# Designing a minibinder against Gallaecimonas YifE

The binder covers a patch of the UPF0438 protein YifE from Gallaecimonas made up of the N-terminal segment, a helical face and the leucine-bearing loop that follows it.

Target sequence: MQTSFVSSKRFFDQKHFPHGFARSGDFTRSEANLLEAHGQSLQALASGLLSPATAEEHQFLETCQGTRQPASALEKVWAKYQRILDNRKRVLTLCDDWASLRNAKARYDEPDDSSED

Starting binder, 92 residues: SLERKRERILRLTERLLPEIRDPEDRRDILAYYRAARRDPEKAYVYALMQFLSIWSYFSQNVPGYKRNPDIRELVRVFNEIRAEYHEQEANQ

The two are predicted to dock like this:
């Protein structure tokens, strides 16, 4: 028996949402509940850790790749979450993330087996 | 074969467990492993939960975990199991 977006633990983002999603002011309770229940599996799929295995998981990945608009509640909340993170990243980029990333290029972008997963 | 891949997952899990310092995480990972062996009908779902729990611990607690060769092999082998499982489902 198989269901889409199986997760083993509640999903948290301590770095960007240290008090949880519901208390952040960015998400409704329904959205926060979806992220907490499924965010582990959504992140695993979006990062390439897991290959998609069901039609819903394939459709989700198409939204991550930009070839399909988010339609389901899960797809919409994940897209919203990523948009918020991207906006926060752009603000921090003015601070110095770009310079830090350029200076660290050799440490992370070396052509080695860790990059080629 | 699926049996050989399951054995590989077991050996990788055994090598990784000492790095998992949180007793609750170790206990949960072992519980999923045992559940998968006891319940063939749900074995894949428990194996998926075991895999996700290992990844979740390492991604949250071990900087540079993506370079760990045991983690990389675990990801590779588990995705092969996942592909075979869903190929089987598509043929039924």
């Amino acid at each position: 028996m198989q269901t889409s977006f199986v997760s083993s633990k509640r999903f948290f983002d301590q770095k960007h949402f240290p008090h949880g999603f519901a208390r952040s002011g960015d998400f409704t309770r329904s959205e926060a509940n979806l992220l907490e229940a499924h965010g582990q599996s959504l992140q695993a799929l979006a990062s390439g850790l897991l290959s998609p295995a069901t039609a819903e998981e394939h459709q989700f990945l198409e939204t991550c790749q930009g070839t399909r608009q988010p339609a389901s509640a899960l797809e919409k909340v994940w897209a919203k979450y990523q948009r918020i993170l991207d906006n926060r990243k752009r603000v921090l980029t003015l601070c110095d993330d770009w310079a830090s990333l350029r200076n660290a290029k050799a440490r992370y972008d070396e052509p080695d087996d860790s990059s080629e997963d | 074969s699926l049996e050989r891949k399951r054995e590989r997952i077991l050996r990788l899990t055994e090598r990784l467990l000492p790095e998992i310092r949180d007793p609750e995480d170790r206990r949960d990972i072992l519980a999923y492993y045992r559940a998968a062996r006891r319940d063939p009908e749900k074995a894949y779902v428990y194996a998926l939960m075991q895999f996700l729990s290992i990844w979740s611990y390492f991604s949250q607690n071990v900087p540079g975990y993506k370079r760990n060769p045991d983690i990389r092999e675990l990801v590779r082998v588990f995705n092969e199991i996942r592909a075979e499982y869903h190929e089987q489902e598509a043929n039924q």

All structures here are computed, as is every verdict on whether binding strengthens, weakens or holds; nothing is measured. Each design is built on and compared with the baseline, the best binder so far. Substitutions carry forward only where stated.

## 1. Binder positions 51 and 78

Changing phenylalanine 51 to valine and phenylalanine 78 to tyrosine is predicted to destabilize the complex severely. Both original rings lie against target Leu50, and Phe51 also covers target Leu49. The variant cannot be placed reliably, and either substitution could be responsible.

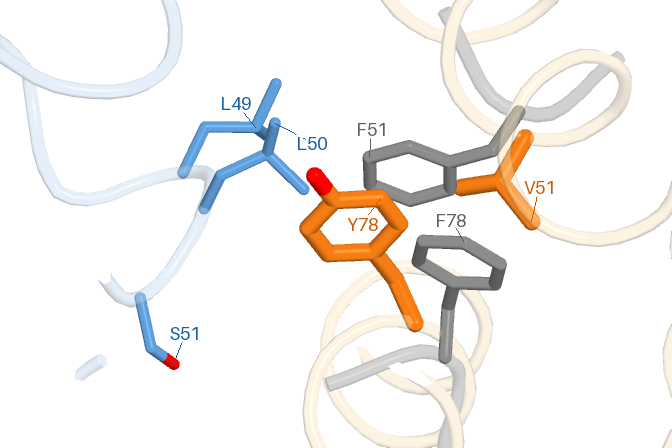
Phenylalanine 51 to valine and phenylalanine 78 to tyrosine, overlaid on the baseline pose, with old side chains gray, new ones orange and target Leu49, Leu50 and Ser51 blue. These views use one predicted model apiece and draw its polar contacts as dashes; only those that persist from model to model count as bonds in the text.

## 2. Binder position 67

Arginine 67 to threonine leaves predicted stability essentially unchanged. Neither side chain at this loop position touches the target consistently, which probably explains the tolerance.

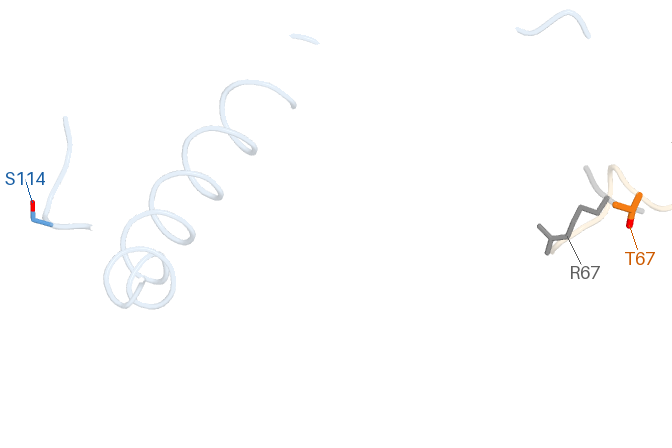
Arginine 67 to threonine, with target Ser114.

## 3. Binder positions 52 and 79

Together, leucine 52 to isoleucine and asparagine 79 to glutamate are predicted to destabilize the complex greatly. Leu52 rests against target Gln40 and hydrogen-bonds to it through its own backbone, while Asn79 bonds to the backbone of target Leu49 and Ser51. Glutamate cannot donate hydrogen bonds as an amide does, but without a dependable model the cause stays open.

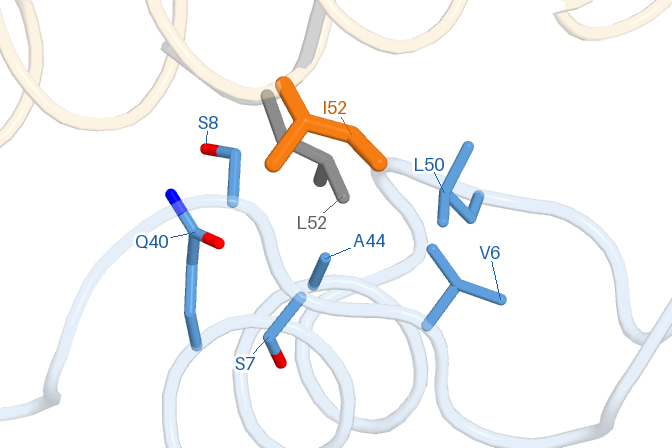
Leucine 52 to isoleucine, overlaid on the baseline pose near target Gln40, Ala44 and Leu50.

## 4. Binder positions 48 and 79

Strong destabilization is predicted for leucine 48 to glycine with asparagine 79 to valine. Glycine removes the side chain touching target Val6 and Leu50 and tends to loosen helices, while valine cannot reproduce the asparagine's hydrogen bonds. No trustworthy binding arrangement emerges.

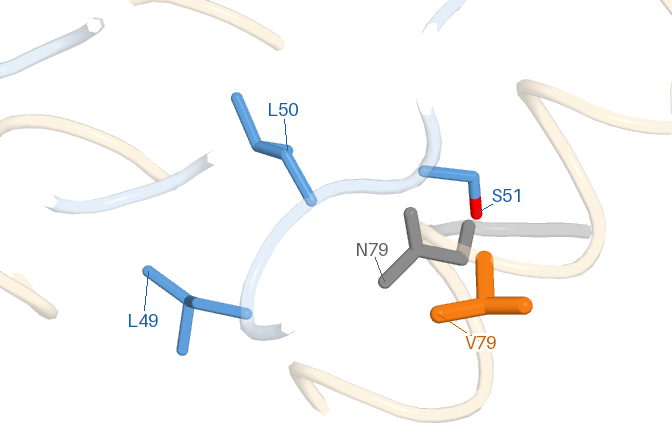
Asparagine 79 to valine, overlaid on the baseline pose beside target Leu49, Leu50 and Ser51.

## 5. Binder positions 32 and 49

Tyrosine 32 to lysine plus methionine 49 to leucine is predicted to destabilize the complex. Tyr32 leans on target Ser8 and hydrogen-bonds to its backbone, whereas lysine only grazes it. The new leucine keeps methionine's contact with target Ser8 and adds Val6, so losing the tyrosine is the likelier, though unproven, cause.

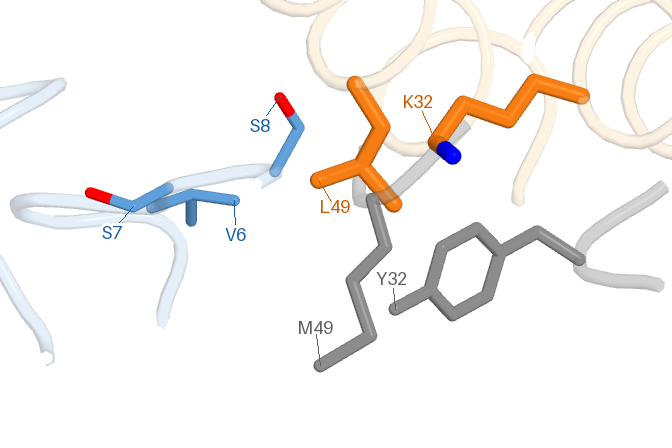
Methionine 49 to leucine and tyrosine 32 to lysine, with target Val6, Ser7 and Ser8.

## 6. Binder position 49

Methionine 49 to lysine is predicted to stabilize the complex, and this design becomes the baseline. Methionine touches target Ser8, while lysine lies along both Val6 and Ser8. Its hydrocarbon stem and charged tip plausibly suit this partly polar stretch, although no salt bridge appears.

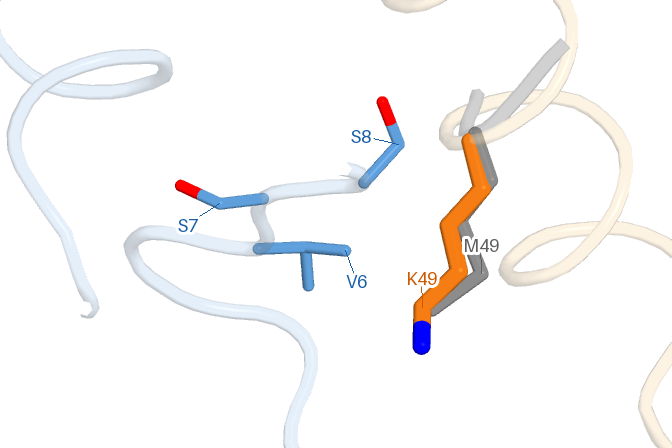
Methionine 49 to lysine, with target Val6, Ser7 and Ser8.

## 7. Binder position 51

On its own, phenylalanine 51 to valine is predicted to destabilize the complex. The ring spans target Leu49 and Leu50, but valine is apparently too short to keep hold of either. Binder Leu52 also trades its side-chain contact with target Gln40 for one with Leu50.

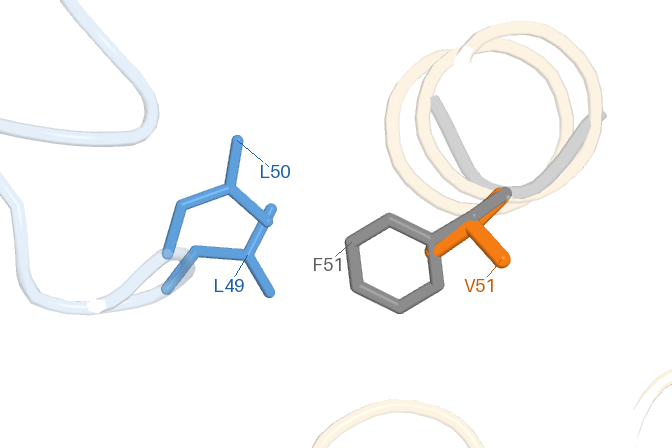
Phenylalanine 51 to valine, with target Leu49 and Leu50.

## 8. Binder position 82

Arginine 82 to glutamate brings a large predicted destabilization. The arginine, on helix 4, lies over target Leu50 and Ala53, hydrogen-bonds to the Ser51 backbone and forms a salt bridge with Glu57. The variant cannot be positioned with confidence, plausibly because the shorter, negative side chain would face another acid.

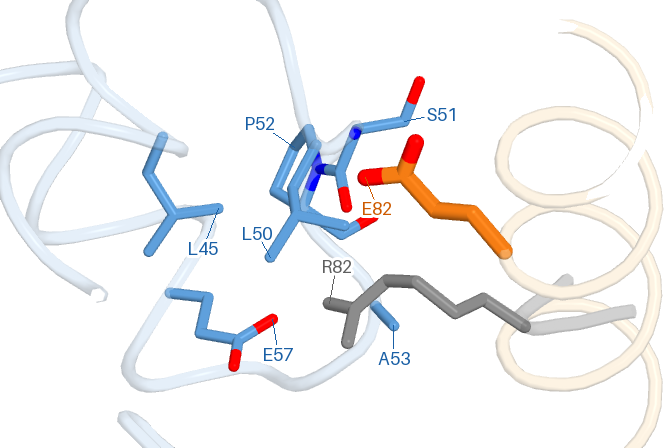
Arginine 82 to glutamate, overlaid on the baseline pose near target Leu50, Ser51, Ala53 and Glu57.

## 9. Binder position 51

Phenylalanine 51 to leucine is predicted to destabilize the complex sharply. The ring's fit against target Leu49 and Leu50 gives way to an uncertain model. Hydrophobicity alone seems insufficient here, though the contacts do not explain why leucine fares worse than the smaller valine.

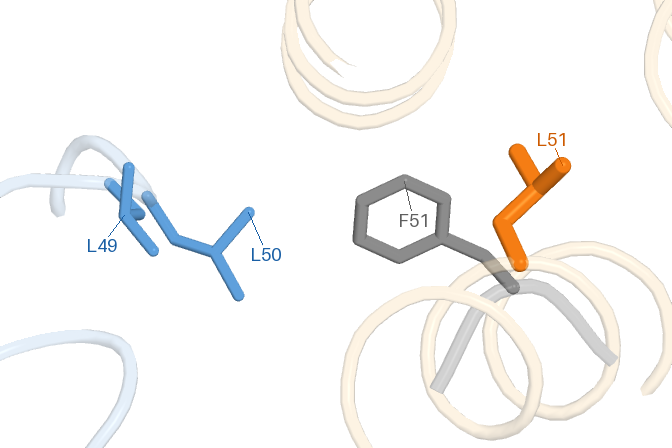
Phenylalanine 51 to leucine, with target Leu49 and Leu50.

## 10. Binder positions 45 and 52

With valine 45 to lysine and leucine 52 to isoleucine, the complex is predicted to be far less stable. One substitution puts a charge where valine meets target Met1, and the other moves the side-chain branch closer to the helix backbone beside target Gln40. The binding mode is unresolved, and either could contribute.

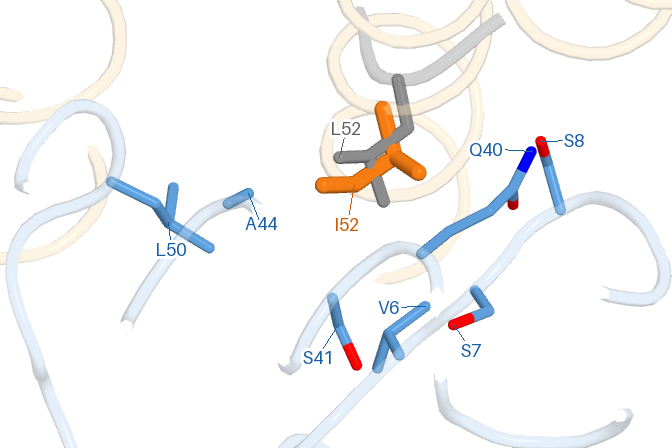
Leucine 52 to isoleucine, near target Ser7, Gln40, Ala44 and Leu50.

## 11. Binder positions 42 and 52

Pairing lysine 42 to phenylalanine with leucine 52 to serine is predicted to destabilize the complex heavily. Lys42 touches target Met1 from a loop, and serine offers little of leucine's surface to target Gln40. No reliable structure is available to separate the effects.

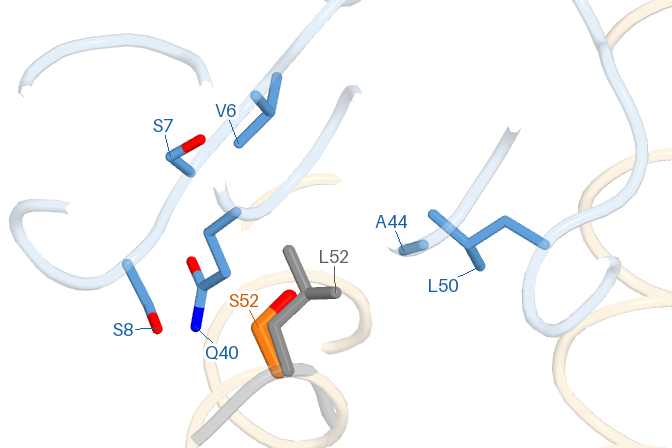
Leucine 52 to serine, overlaid on the baseline pose near target Gln40, Ala44 and Leu50.

## 12. Binder positions 82 and 86

Arginine 82 to histidine and histidine 86 to tyrosine are predicted to destabilize the complex substantially. His82 still touches target Leu50 and bonds to the Ser51 backbone, but the salt bridge with Glu57 is gone. Tyr86 keeps target Ala53 and adds Gln2, while binder contacts with target Met1 and Thr3 disappear. The missing salt bridge fits design 8, though it is not isolated here.

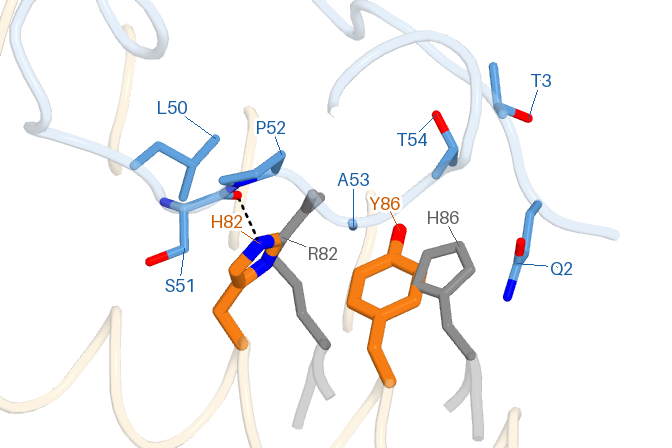
Arginine 82 to histidine and histidine 86 to tyrosine, with target Gln2, Leu50, Ser51 and Ala53.

## 13. Binder positions 52 and 53

A major predicted destabilization follows leucine 52 to serine with serine 53 to tyrosine. The first shrinks the side chain against target Gln40, and the second puts a bulky ring where a small hydroxyl bonds to target Ser8. Lost packing and crowding are both possible, but the model is too uncertain to tell.

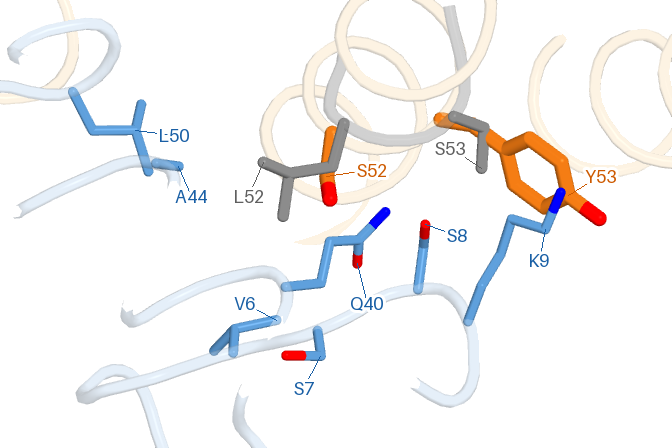
Leucine 52 to serine and serine 53 to tyrosine, overlaid on the baseline pose near target Ser8 and Gln40.

## 14. Binder position 52

Leucine 52 to valine is predicted to destabilize the complex drastically. Valine still touches target Gln40 but loses the backbone hydrogen bond. New contacts form elsewhere, yet binder Leu48 leaves target Leu50 and binder Phe51 leaves target Leu49. Leucine's particular shape may seat helix 3, which would also fit the designs containing isoleucine or serine here.

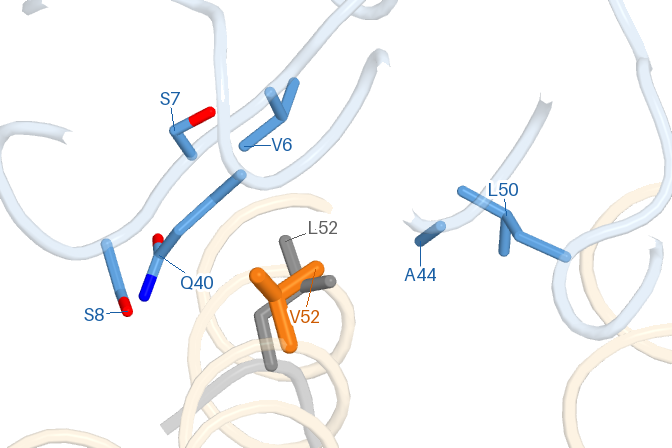
Leucine 52 to valine, near target Gln40, Ala44 and Leu50.

## 15. Binder positions 45 and 46

Combining valine 45 to serine with tyrosine 46 to lysine is predicted to destabilize the complex profoundly. Serine loses valine's contact with target Met1, and neighboring binder residues release target Met1 and Thr3. Position 46 makes no lasting target contact either way, though an effect on the binder's fold remains possible.

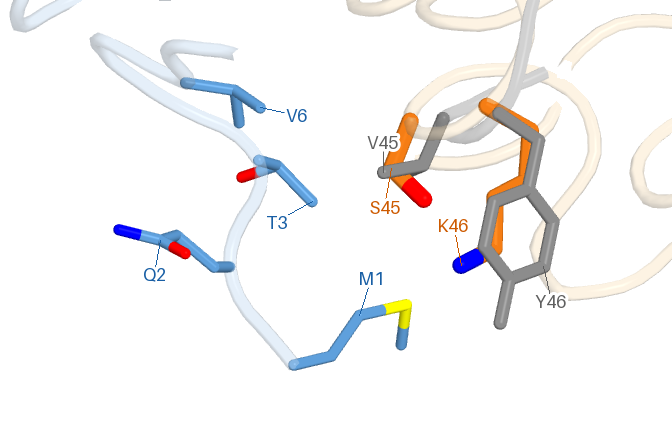
Valine 45 to serine and tyrosine 46 to lysine, with target Met1, Gln2, Thr3 and Val6.

## 16. Binder positions 45 and 89

Valine 45 to isoleucine with glutamate 89 to lysine is predicted to stabilize the complex, and both enter the baseline. Isoleucine extends valine's reach from target Met1 to Thr3 and Val6, although binder Tyr44 lets go of Thr3. Position 89 has no persistent contact before or after, so the added packing is the more apparent explanation, but a charge effect cannot be excluded.

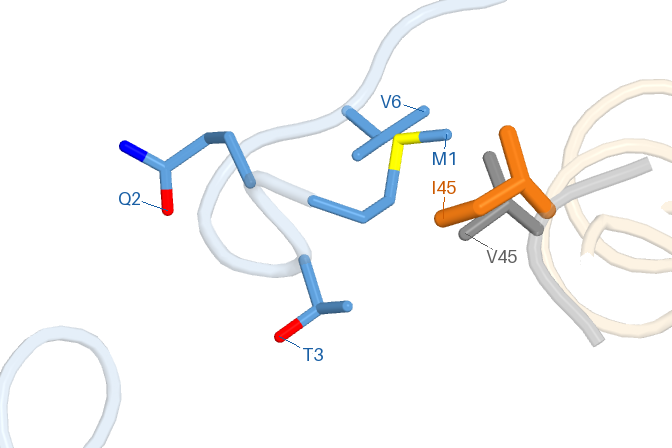
Valine 45 to isoleucine, with target Met1, Gln2, Thr3 and Val6.

## 17. Binder positions 42 and 51

Destabilization is predicted for lysine 42 to glutamine with phenylalanine 51 to leucine. Glutamine preserves the contact with target Met1, whereas leucine loses target Leu49 and only brushes Leu50. That points toward the missing ring, although the penalty is smaller than in design 9.

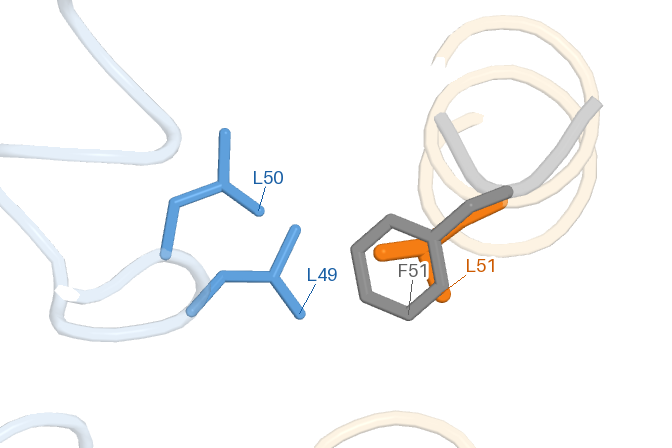
Phenylalanine 51 to leucine, with target Leu49 and Leu50.

## 18. Binder positions 70 and 78

Aspartate 70 to asparagine and phenylalanine 78 to methionine are together predicted to stabilize the complex, and both are kept. Neither residue at 70 engages the target steadily, and methionine touches target Leu50 more lightly than the ring does. Binder Leu52 gains target Ser7, but the contacts do not clearly account for the improvement.

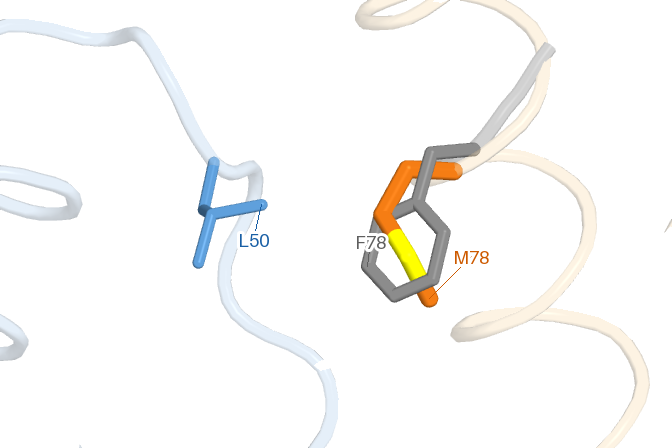
Phenylalanine 78 to methionine, with target Leu50.

## 19. Binder positions 25 and 79

Aspartate 25 to asparagine plus asparagine 79 to aspartate is predicted to destabilize the complex. The salt bridge to target Lys9 becomes a hydrogen bond. Asp79 bonds to target Ser51 but loses Leu50 and the Leu49 backbone, perhaps for lack of an amide donor, and binder Val75 also leaves target Leu49. Either substitution could matter.

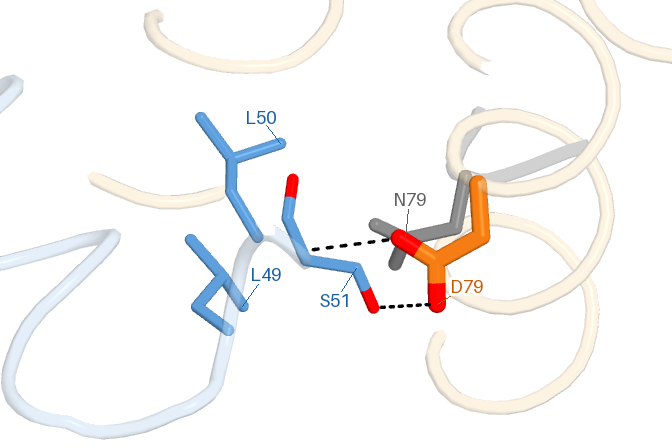
Asparagine 79 to aspartate, with target Leu49, Leu50 and Ser51.

## What this target wants

The best binder is design 18, predicted to form a far more stable complex than the starting one. It carries Ile45, Lys49, Asn70, Met78 and Lys89.

Final sequence: SLERKRERILRLTERLLPEIRDPEDRRDILAYYRAARRDPEKAYIYALKQFLSIWSYFSQNVPGYKRNPNIRELVRVMNEIRAEYHEQKANQ

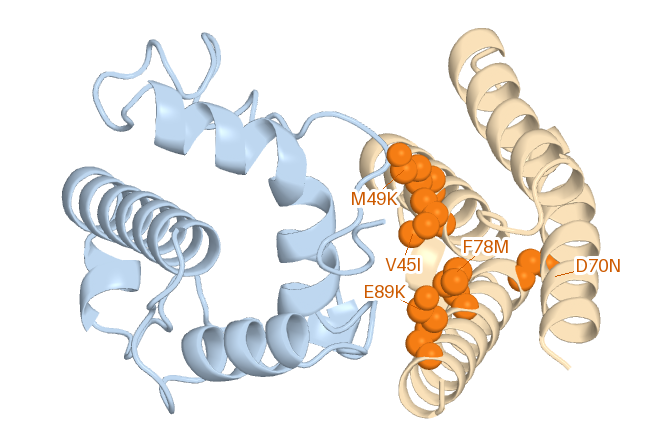
The final complex, with the target pale blue, the binder pale orange and side chains that differ from the start as orange spheres.

Single substitutions give the clearest guidance. The predictions favor an aromatic ring at binder position 51 over target Leu49 and Leu50, leucine at 52 beside target Gln40, and arginine at 82 reaching target Glu57. They also prefer lysine to methionine at 49, along target Val6 to Ser8.

With less certainty, since these positions change only in pairs, they favor isoleucine at 45 and leucine at 48 against the target's N-terminal segment, tyrosine at 32 and serine at 53 for target Ser8, aspartate at 25 for target Lys9, and an amide at 79 for the target's loop backbone. Binder Trp55, against target Gln43, Ala44 and Leu49, is untested.

The computed results argue against aliphatic replacements at 51, shorter or beta-branched residues at 52, giving up the positive charge at 82 and, more tentatively, polar residues at 45.